# Interface changes in an antibody Fv designed against MazF

The target was the transcriptional modulator of MazE/toxin, MazF, from the Patescibacteria group.

Target sequence: MFYKIILIDFAFAESNNSKLRPALTLTKPSKQFGDLIVAAITSNILRKPQPGDVRIEKDDQDFVKTGLKTSSIIRLNKLVTIHVSRVKNELGVLPQKYHMNIHKGIKAVLSLS

Starting Fv, with heavy chain (HC) and light chain (LC) each numbered sequentially: VH: EVQLEQSGAELMKPGASVKISCKATGYTITSGRIEWIKQRPGHSLEWIGEILPFLGRTYYNEKVKGKVTFTADASSNTAYMQLSSLTSEDSAVYYCARRLLGMSYWGQGTTLTVSS VL: DIELTQSPATLSVTPGDSVSLSCRASQSIDDELHWYQQKSHESPRLLIKYADYLESGIPSRFSGSGSGTDFTLSINSVETEDFGVYFCQQSSSYPVTFGGGTKLDIK

Modelled complex:
């Protein structure tokens, strides 16, 4: 599974366009067009849980592999297609222990069985 | 345009230390993930490690444990690799590379020769 | 450590030939395999990332395929500028490792 943690030059909703933002890649860039699907990541871990939220804990042994600074939430209800040129940094990878949670969260958000 | 310019060739004696620089232009070094790679004559490429200046984190190949130190300086937009306790096994070309879904941009290489 | 075995070590061809270079991983690395070209006295250049994605600015005569443990770099109709050494590299596990290289020589 292609689960990379990246920084992107893209605004998720009401954000400052000059700020780089963390995201999880859900696909590779397409061969023909260079587009990929990403999910927003937020460090606002005190927000109420939403459908498709996957929490990443700073205290996990494998947390350093993510390249994130602190505990974060992957927001699987905040997907966007971006061109690969919007990828400005590669921070790390999503640890294997979260992969099933991503799969389940995508199924739930997209109403798949 | 993104470019990585490395410091010039070095001739060193065994036991000395050397610091190789990698200056970035066309982007801010703190937004990049910098890889360091060694290539001895007649050998393949060997990954030394990486620095994530954004996070102030480093990752070293266990084979170079205690020999190598990575740093970065935002004000000069430059990453550094220091090699200590040099031996003839350290004679090689050293590259820095920016990692962005693959090692997309490479410095020109720095030749290090260690001889007595 | 994940070992990458490249074969052949040297491949001699005439411009216009089509060639395939092999890279075998010691364990599954899914698609986390990248290909580089290194010409004499130059730094490596990224050609293919994640097994089959062609890097921007690389000629379409280059292509990659494979997953798991077996990977192939193909060059359709080799040009004189293609001669040099080709390396594969995995990013699946630390430490990052490279293959031993395949030298593409003019016949």

All structures and changes in binding were computed, and none was measured in the laboratory.

## Round 1: isoleucine in place of HC Tyr59

With isoleucine in place of HC Tyr59, the binder was expected to bind about as avidly as the starting design. The tyrosine, in CDR-H2, only grazed target Val64, and isoleucine made no steady contact. HC Arg33 gained a salt bridge to target Glu90 but lost a hydrogen bond to the Leu91 backbone. The ring appeared to contribute little, and the starting sequence remained the working design.

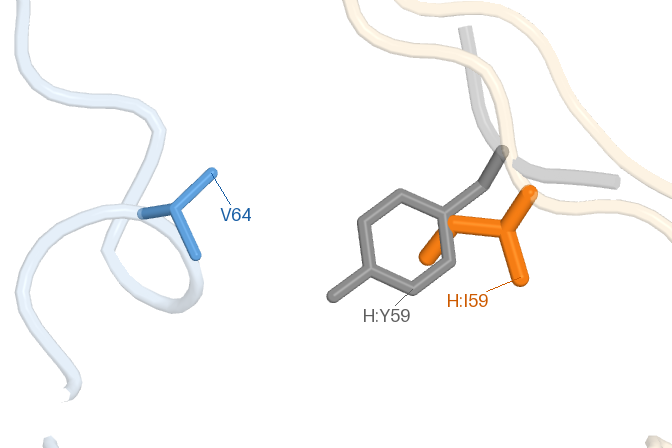
Isoleucine (orange, new) in place of HC Tyr59 (gray, old), with target Val64 in blue. Each close-up shows one of several predicted models, with close polar atoms joined by dashes; the text follows the consensus of the predictions, so the two can differ.

## Round 2: glutamine in place of HC Leu100

Glutamine in place of HC Leu100 gave an interface predicted to be far less stable. This CDR-H3 leucine had packed against target Val87, Lys88 and Asn89, where a loop runs into a strand. The variant could not be placed reliably on the target and was discarded. A polar amide was probably a poor substitute for a hydrocarbon at this packing site.

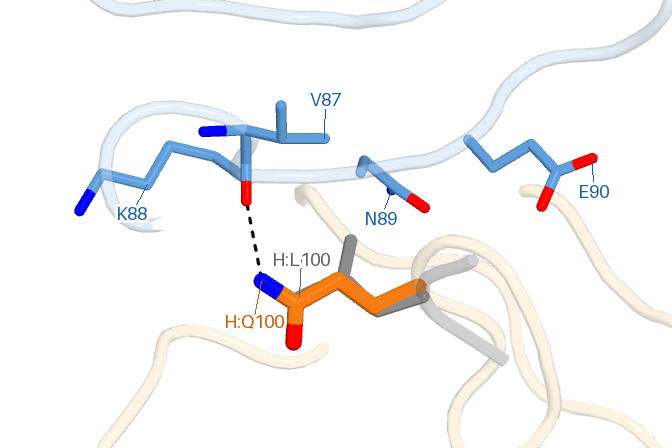
Glutamine in place of HC Leu100, beside target Val87 to Glu90.

## Round 3: asparagine in place of HC Arg33

With asparagine in place of HC Arg33, predicted binding deteriorated sharply. The arginine had extended from CDR-H1 to hydrogen-bond with the backbone of target Glu90 and Leu91. No dependable bound structure emerged for the variant, but the shorter, neutral asparagine presumably lacked the reach and charge to serve this site. Arginine was retained.

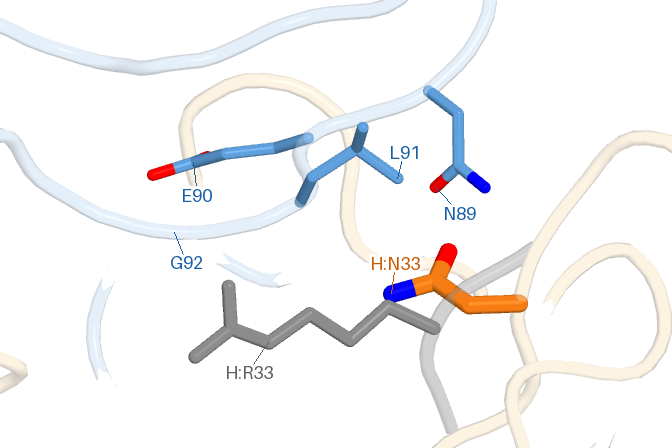
Asparagine in place of HC Arg33, with target Asn89 to Gly92.

## Round 4: phenylalanine in place of HC Gly32, leucine in place of LC Tyr53

Phenylalanine in place of HC Gly32, together with leucine in place of LC Tyr53, worsened the computed affinity. The glycine had lightly touched target Asn89, while the CDR-L2 tyrosine had lain against Pro29, Ser30, Lys31 and Gly34. The variant's placement was uncertain. A large ring may have crowded the space beside Asn89, but the effects of the two changes could not be separated, and neither was kept.

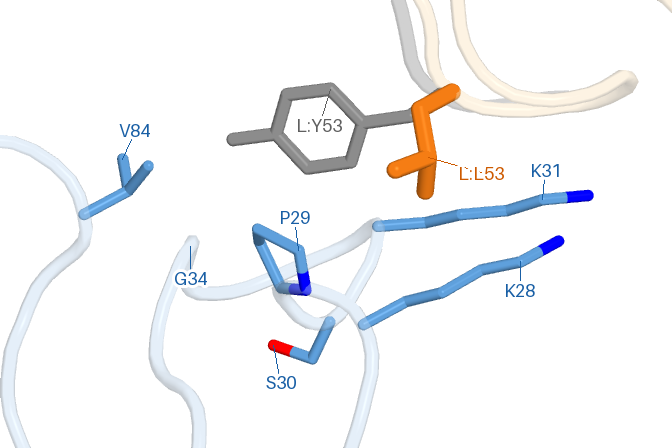
Leucine in place of LC Tyr53, near target Lys28 to Lys31, Gly34 and Val84.

## Round 5: valine in place of LC Tyr53

With valine in place of LC Tyr53, modelled affinity came out ahead of the working design. Tyrosine's contacts with target Pro29 to Lys31 and Gly34 gave way to packing against Lys28, a loop residue that also formed salt bridges with the LC. A compact side chain may have fitted better against the hydrocarbon part of this lysine. The valine variant became the working design.

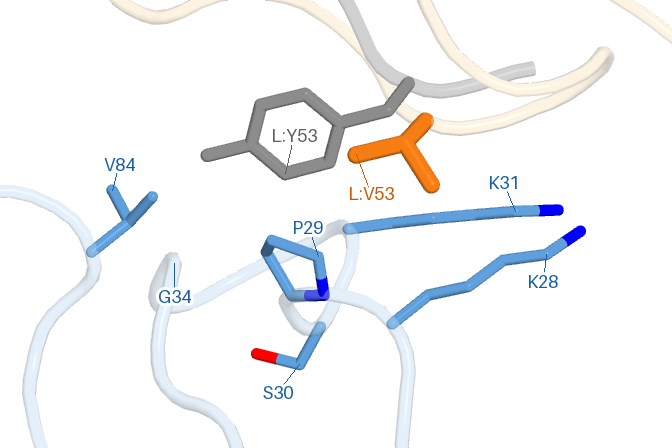
Valine in place of LC Tyr53, near target Lys28 to Lys31, Gly34 and Val84.

## Round 6: methionine in place of HC Leu101, arginine in place of LC Glu32

The binder with methionine in place of HC Leu101 and arginine in place of LC Glu32 was expected to bind far less avidly. The leucine had packed against target Glu90 and bonded to it through its own backbone, and the glutamate had formed a salt bridge with Lys4. The variant had no trustworthy binding mode. Setting a positive charge opposite Lys4 was a likely cause, although methionine may have contributed. Both changes were dropped.

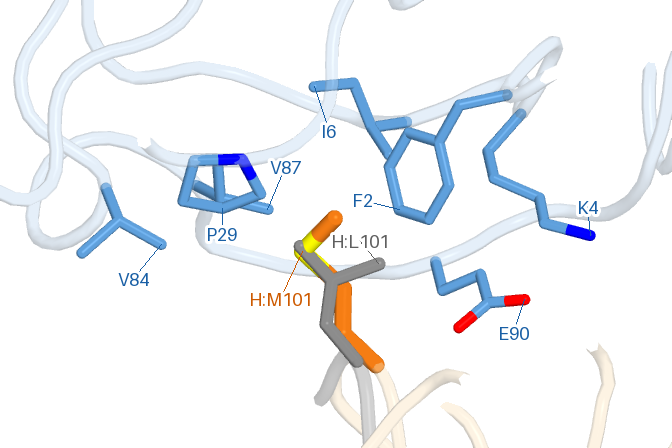
Methionine in place of HC Leu101, among target residues including Lys4, Val87 and Glu90.

## Round 7: glycine in place of LC Asp52

After glycine was put in place of LC Asp52, the modelled interface was much less stable. The aspartate had formed a salt bridge with target Lys28 and packed against Lys31, whereas glycine only brushed Lys31. LC Tyr50 also lost its backbone hydrogen bond to Lys28, and LC Val53 lost its packing there. The acid thus seemed to anchor this part of CDR-L2, and it was retained.

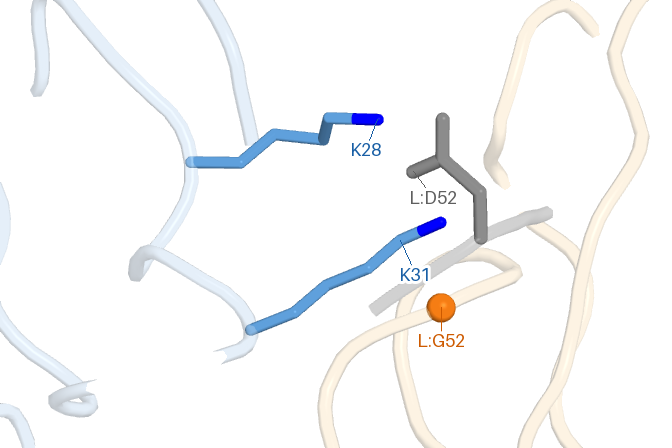
Glycine in place of LC Asp52, with target Lys28 and Lys31.

## Round 8: serine in place of HC Leu55, aspartate in place of LC Glu32

With serine in place of HC Leu55 and aspartate in place of LC Glu32, predicted binding deteriorated. The leucine had packed against target Gly67, while serine made only glancing contact with Gly67 and Leu68. Aspartate preserved the salt bridge to Lys4, and new contacts from HC Gly32, Phe54 and Tyr59 did not compensate. Lost packing at position 55 was the more evident explanation, though neither change was tested alone. The pair was not adopted.

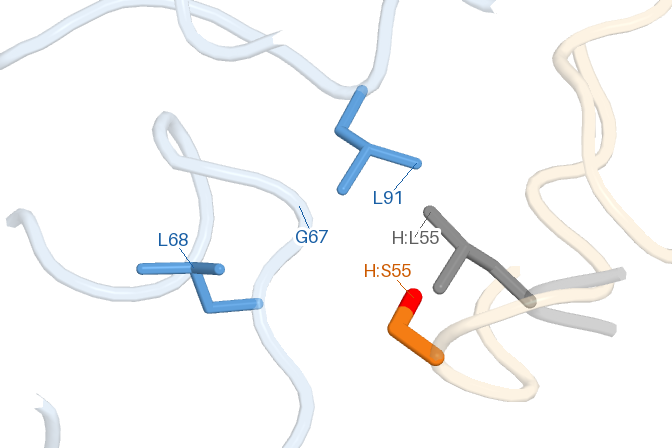
Serine in place of HC Leu55, with target Gly67, Leu68 and Leu91.

## Round 9: leucine in place of HC Ser31

Leucine in place of HC Ser31 left the computed affinity about the same. Both residues hydrogen-bonded to target Asn89 through their own backbone, which probably explained why the side chain mattered little. Serine stayed in the working design.

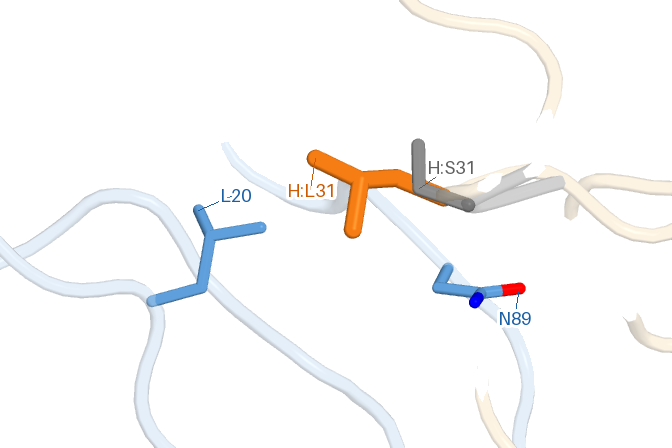
Leucine in place of HC Ser31, with target Leu20 and Asn89.

## Round 10: leucine in place of HC Phe54, threonine in place of HC Arg57

With leucine in place of HC Phe54 and threonine in place of HC Arg57, predicted affinity came out roughly even with the working design. Phenylalanine had packed against target Asn89 and Leu91, whereas leucine only skimmed these and Leu7. Threonine lost the arginine's hydrogen bond to the backbone of Val64, in a target helix. The contacts did not explain why these losses cost so little. Neither change was carried forward.

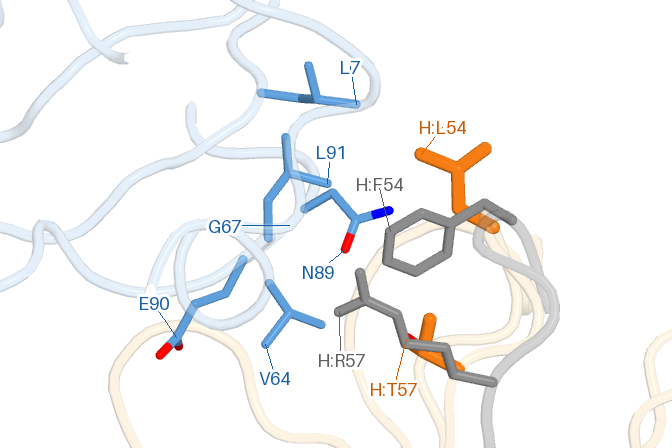
Leucine and threonine in place of HC Phe54 and Arg57, with target Leu7, Val64, Gly67 and Asn89 to Leu91.

## Round 11: histidine in place of HC Leu52

With histidine in place of HC Leu52, the binder was expected to bind more avidly than the working design. The CDR-H2 leucine had made no steady contact, but histidine hydrogen-bonded to the backbone of target Glu90. CDR-H1 also rearranged its bonds: the backbones of HC Thr30 and Gly32 engaged Asn89, and Ser31 switched from Asn89 to the Lys88 backbone. The polar ring apparently supplied a partner for the target strand that leucine could not. Histidine entered the working design.

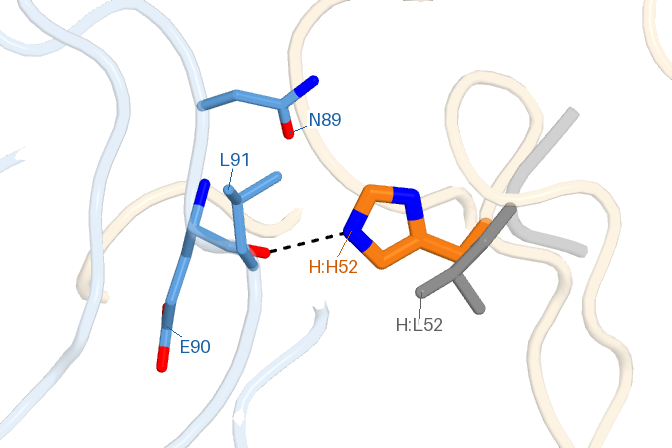
Histidine in place of HC Leu52, beside target Asn89, Glu90 and Leu91.

## Round 12: arginine in place of HC Leu100

Arginine in place of HC Leu100 made the predicted interface far less stable. Leucine had packed along target Val87 to Glu90. Arginine added a hydrogen bond to the Val87 backbone but packed against only Val87 and Lys88, and the three CDR-H1 bonds gained in round 11 were lost despite some new contacts elsewhere. As with glutamine, a polar end group seemed ill suited to this site. Leucine was retained.

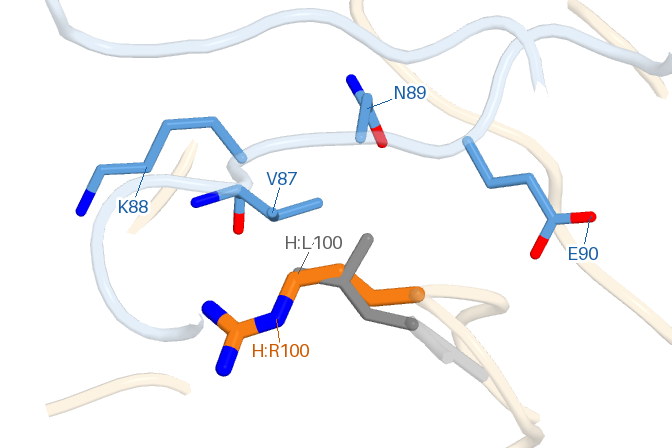
Arginine in place of HC Leu100, beside target Val87 to Glu90.

## Round 13: tyrosine in place of HC Leu100, leucine in place of LC Tyr50

With tyrosine in place of HC Leu100 and leucine in place of LC Tyr50, computed binding deteriorated steeply. Besides replacing the leucine that lay along target Val87 to Glu90, the pair removed a CDR-L2 ring that had packed against Phe2 and Lys4. No reliable complex was obtained. Tyrosine may have been too bulky at HC position 100, but either change could have been responsible, and both were discarded.

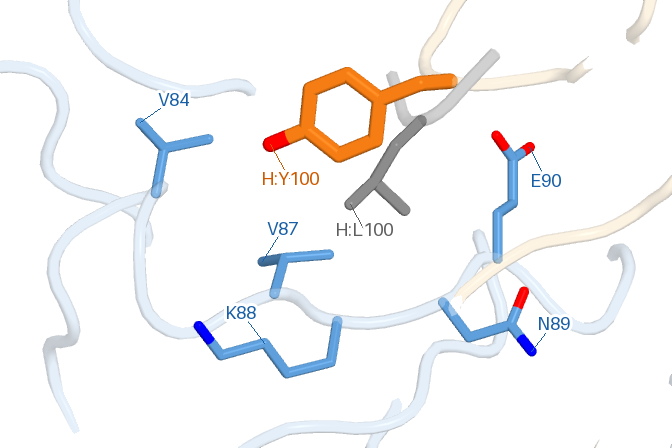
Tyrosine in place of HC Leu100, with target Val84 and Val87 to Glu90.

## Round 14: isoleucine in place of HC Phe54

Isoleucine in place of HC Phe54 greatly worsened the modelled affinity. Phenylalanine had packed against target Leu7 and Leu91, while isoleucine made only marginal contact with Lys69, Asn89 and Leu91. Hydrogen bonds from HC Thr30, His52 and Ser31 to Lys88 through Glu90 were lost, although others formed. Because leucine had been tolerated here in round 10, in a different background, the cause may have been isoleucine's branching near the backbone, or a greater need for the ring once His52 was present. Phenylalanine was kept.

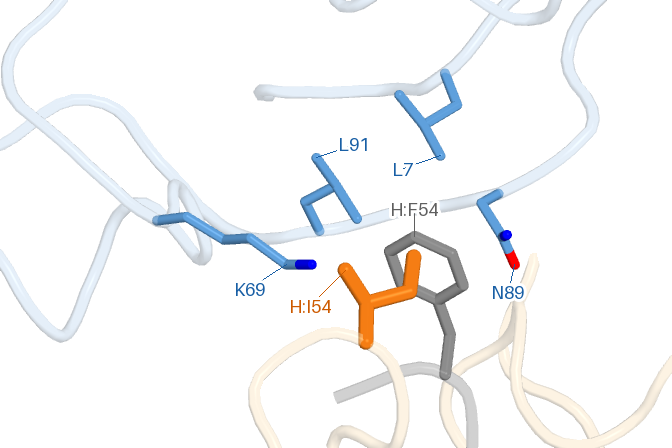
Isoleucine in place of HC Phe54, with target Leu7, Lys69, Asn89 and Leu91.

## Round 15: proline in place of HC Leu100

With proline in place of HC Leu100, predicted affinity came out far behind the working design. The leucine's packing along target Val87 to Glu90 gave way to an uncertain binding mode. Proline is nonpolar but short, and it restricts the backbone, so the site probably required leucine's shape as well as its hydrophobicity. The change was rejected.

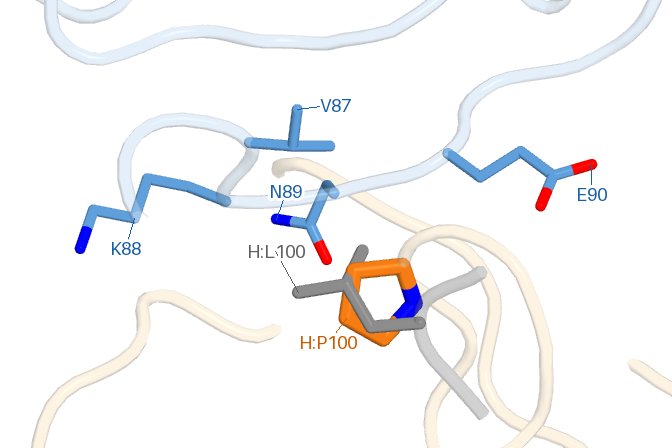
Proline in place of HC Leu100, beside target Val87 to Glu90.

## Round 16: serine in place of HC Thr28, asparagine in place of HC Arg99

The binder with serine in place of HC Thr28 and asparagine in place of HC Arg99 was expected to bind more avidly than the working design. Neither residue at position 28 made steady contact, and asparagine gave up the CDR-H3 arginine's salt bridge to target Glu90. LC Tyr50 gained packing against Lys28, while LC Val53 lost packing against Pro29.

These contacts did not readily explain the gain. Arg99 had lain close to target Lys4 in the starting design, so relief of charge repulsion was possible, but neither change was isolated. Both were carried forward.

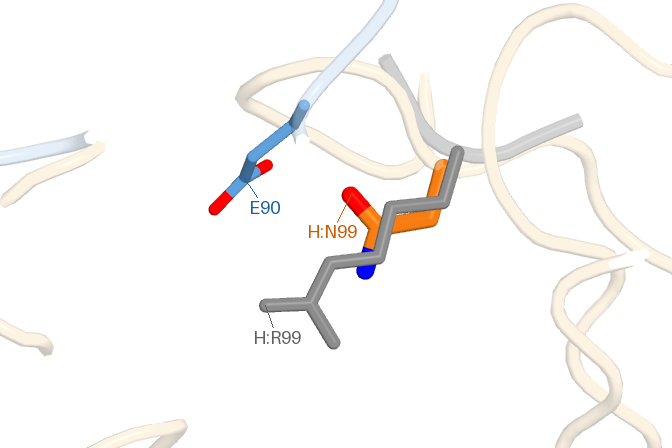
Asparagine in place of HC Arg99, with target Glu90.

## Round 17: phenylalanine in place of LC Tyr50

With phenylalanine in place of LC Tyr50, the modelled interface was about as stable as before. Both rings packed against target Phe2 and Lys28, and the backbone hydrogen bond to Lys28 persisted. Phenylalanine also touched Lys4. The hydroxyl therefore appeared dispensable, but tyrosine stayed in the working design.

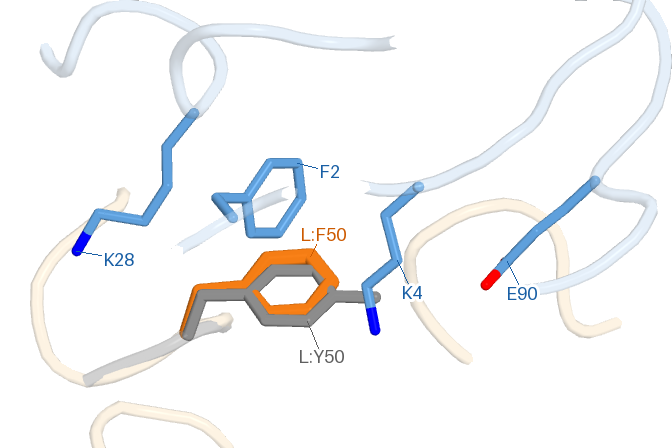
Phenylalanine in place of LC Tyr50, with target Phe2, Lys4, Lys28 and Glu90.

## Round 18: glutamine in place of HC Thr30

With glutamine in place of HC Thr30, predicted binding persisted essentially unchanged. Both residues bonded to target Asn89 through their backbone, so the side chain probably played little part. Threonine was retained.

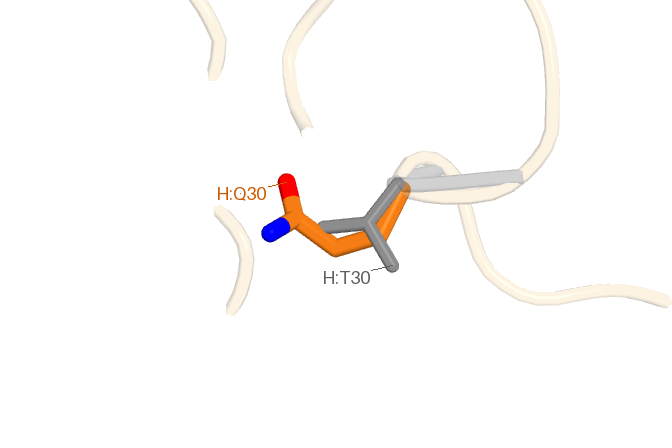
Glutamine in place of HC Thr30, with no target residue near enough to be drawn.

## Final design and interface preferences

The best design was that of round 16, which combined HC Ser28, His52 and Asn99 with LC Val53. It had a confidently modelled interface and was predicted to bind far better than the starting design.

Final sequence: VH: EVQLEQSGAELMKPGASVKISCKATGYSITSGRIEWIKQRPGHSLEWIGEIHPFLGRTYYNEKVKGKVTFTADASSNTAYMQLSSLTSEDSAVYYCARNLLGMSYWGQGTTLTVSS VL: DIELTQSPATLSVTPGDSVSLSCRASQSIDDELHWYQQKSHESPRLLIKYADVLESGIPSRFSGSGSGTDFTLSINSVETEDFGVYFCQQSSSYPVTFGGGTKLDIK

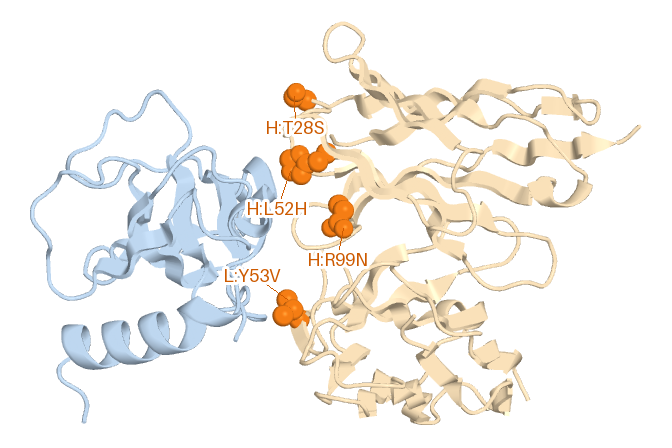
The final complex, with the target in pale blue, the binder in pale orange and side chains that differ from the start as orange spheres.

The predictions favored an HC that engaged target Val87 to Leu91 through both packing and hydrogen bonds. Leucine was preferred at HC position 100, with Leu101 packing alongside. Arg33 supplied a long, positive side chain for Glu90, and His52 a polar ring for its backbone. Phe54 and Leu55 provided nonpolar cover for target Leu7, Gly67 and Leu91. HC positions 30 and 31 bonded largely through the backbone and tolerated the substitutions tried, as did the peripheral position 59.

On the LC, the predictions favored acids opposite target lysines, with Glu32 facing Lys4 and Asp52 facing Lys28, which Asp31 also engaged. Either tyrosine or phenylalanine served at position 50 against target Phe2, and compact valine was preferred to tyrosine at position 53.

The predictions argued against polar residues or proline at HC position 100, asparagine at HC 33, isoleucine at HC 54 and loss of the acid at LC 52. Paired changes suggested, less firmly, avoiding bulk at HC 32, a small polar residue at HC 55 and positive charge near target Lys4.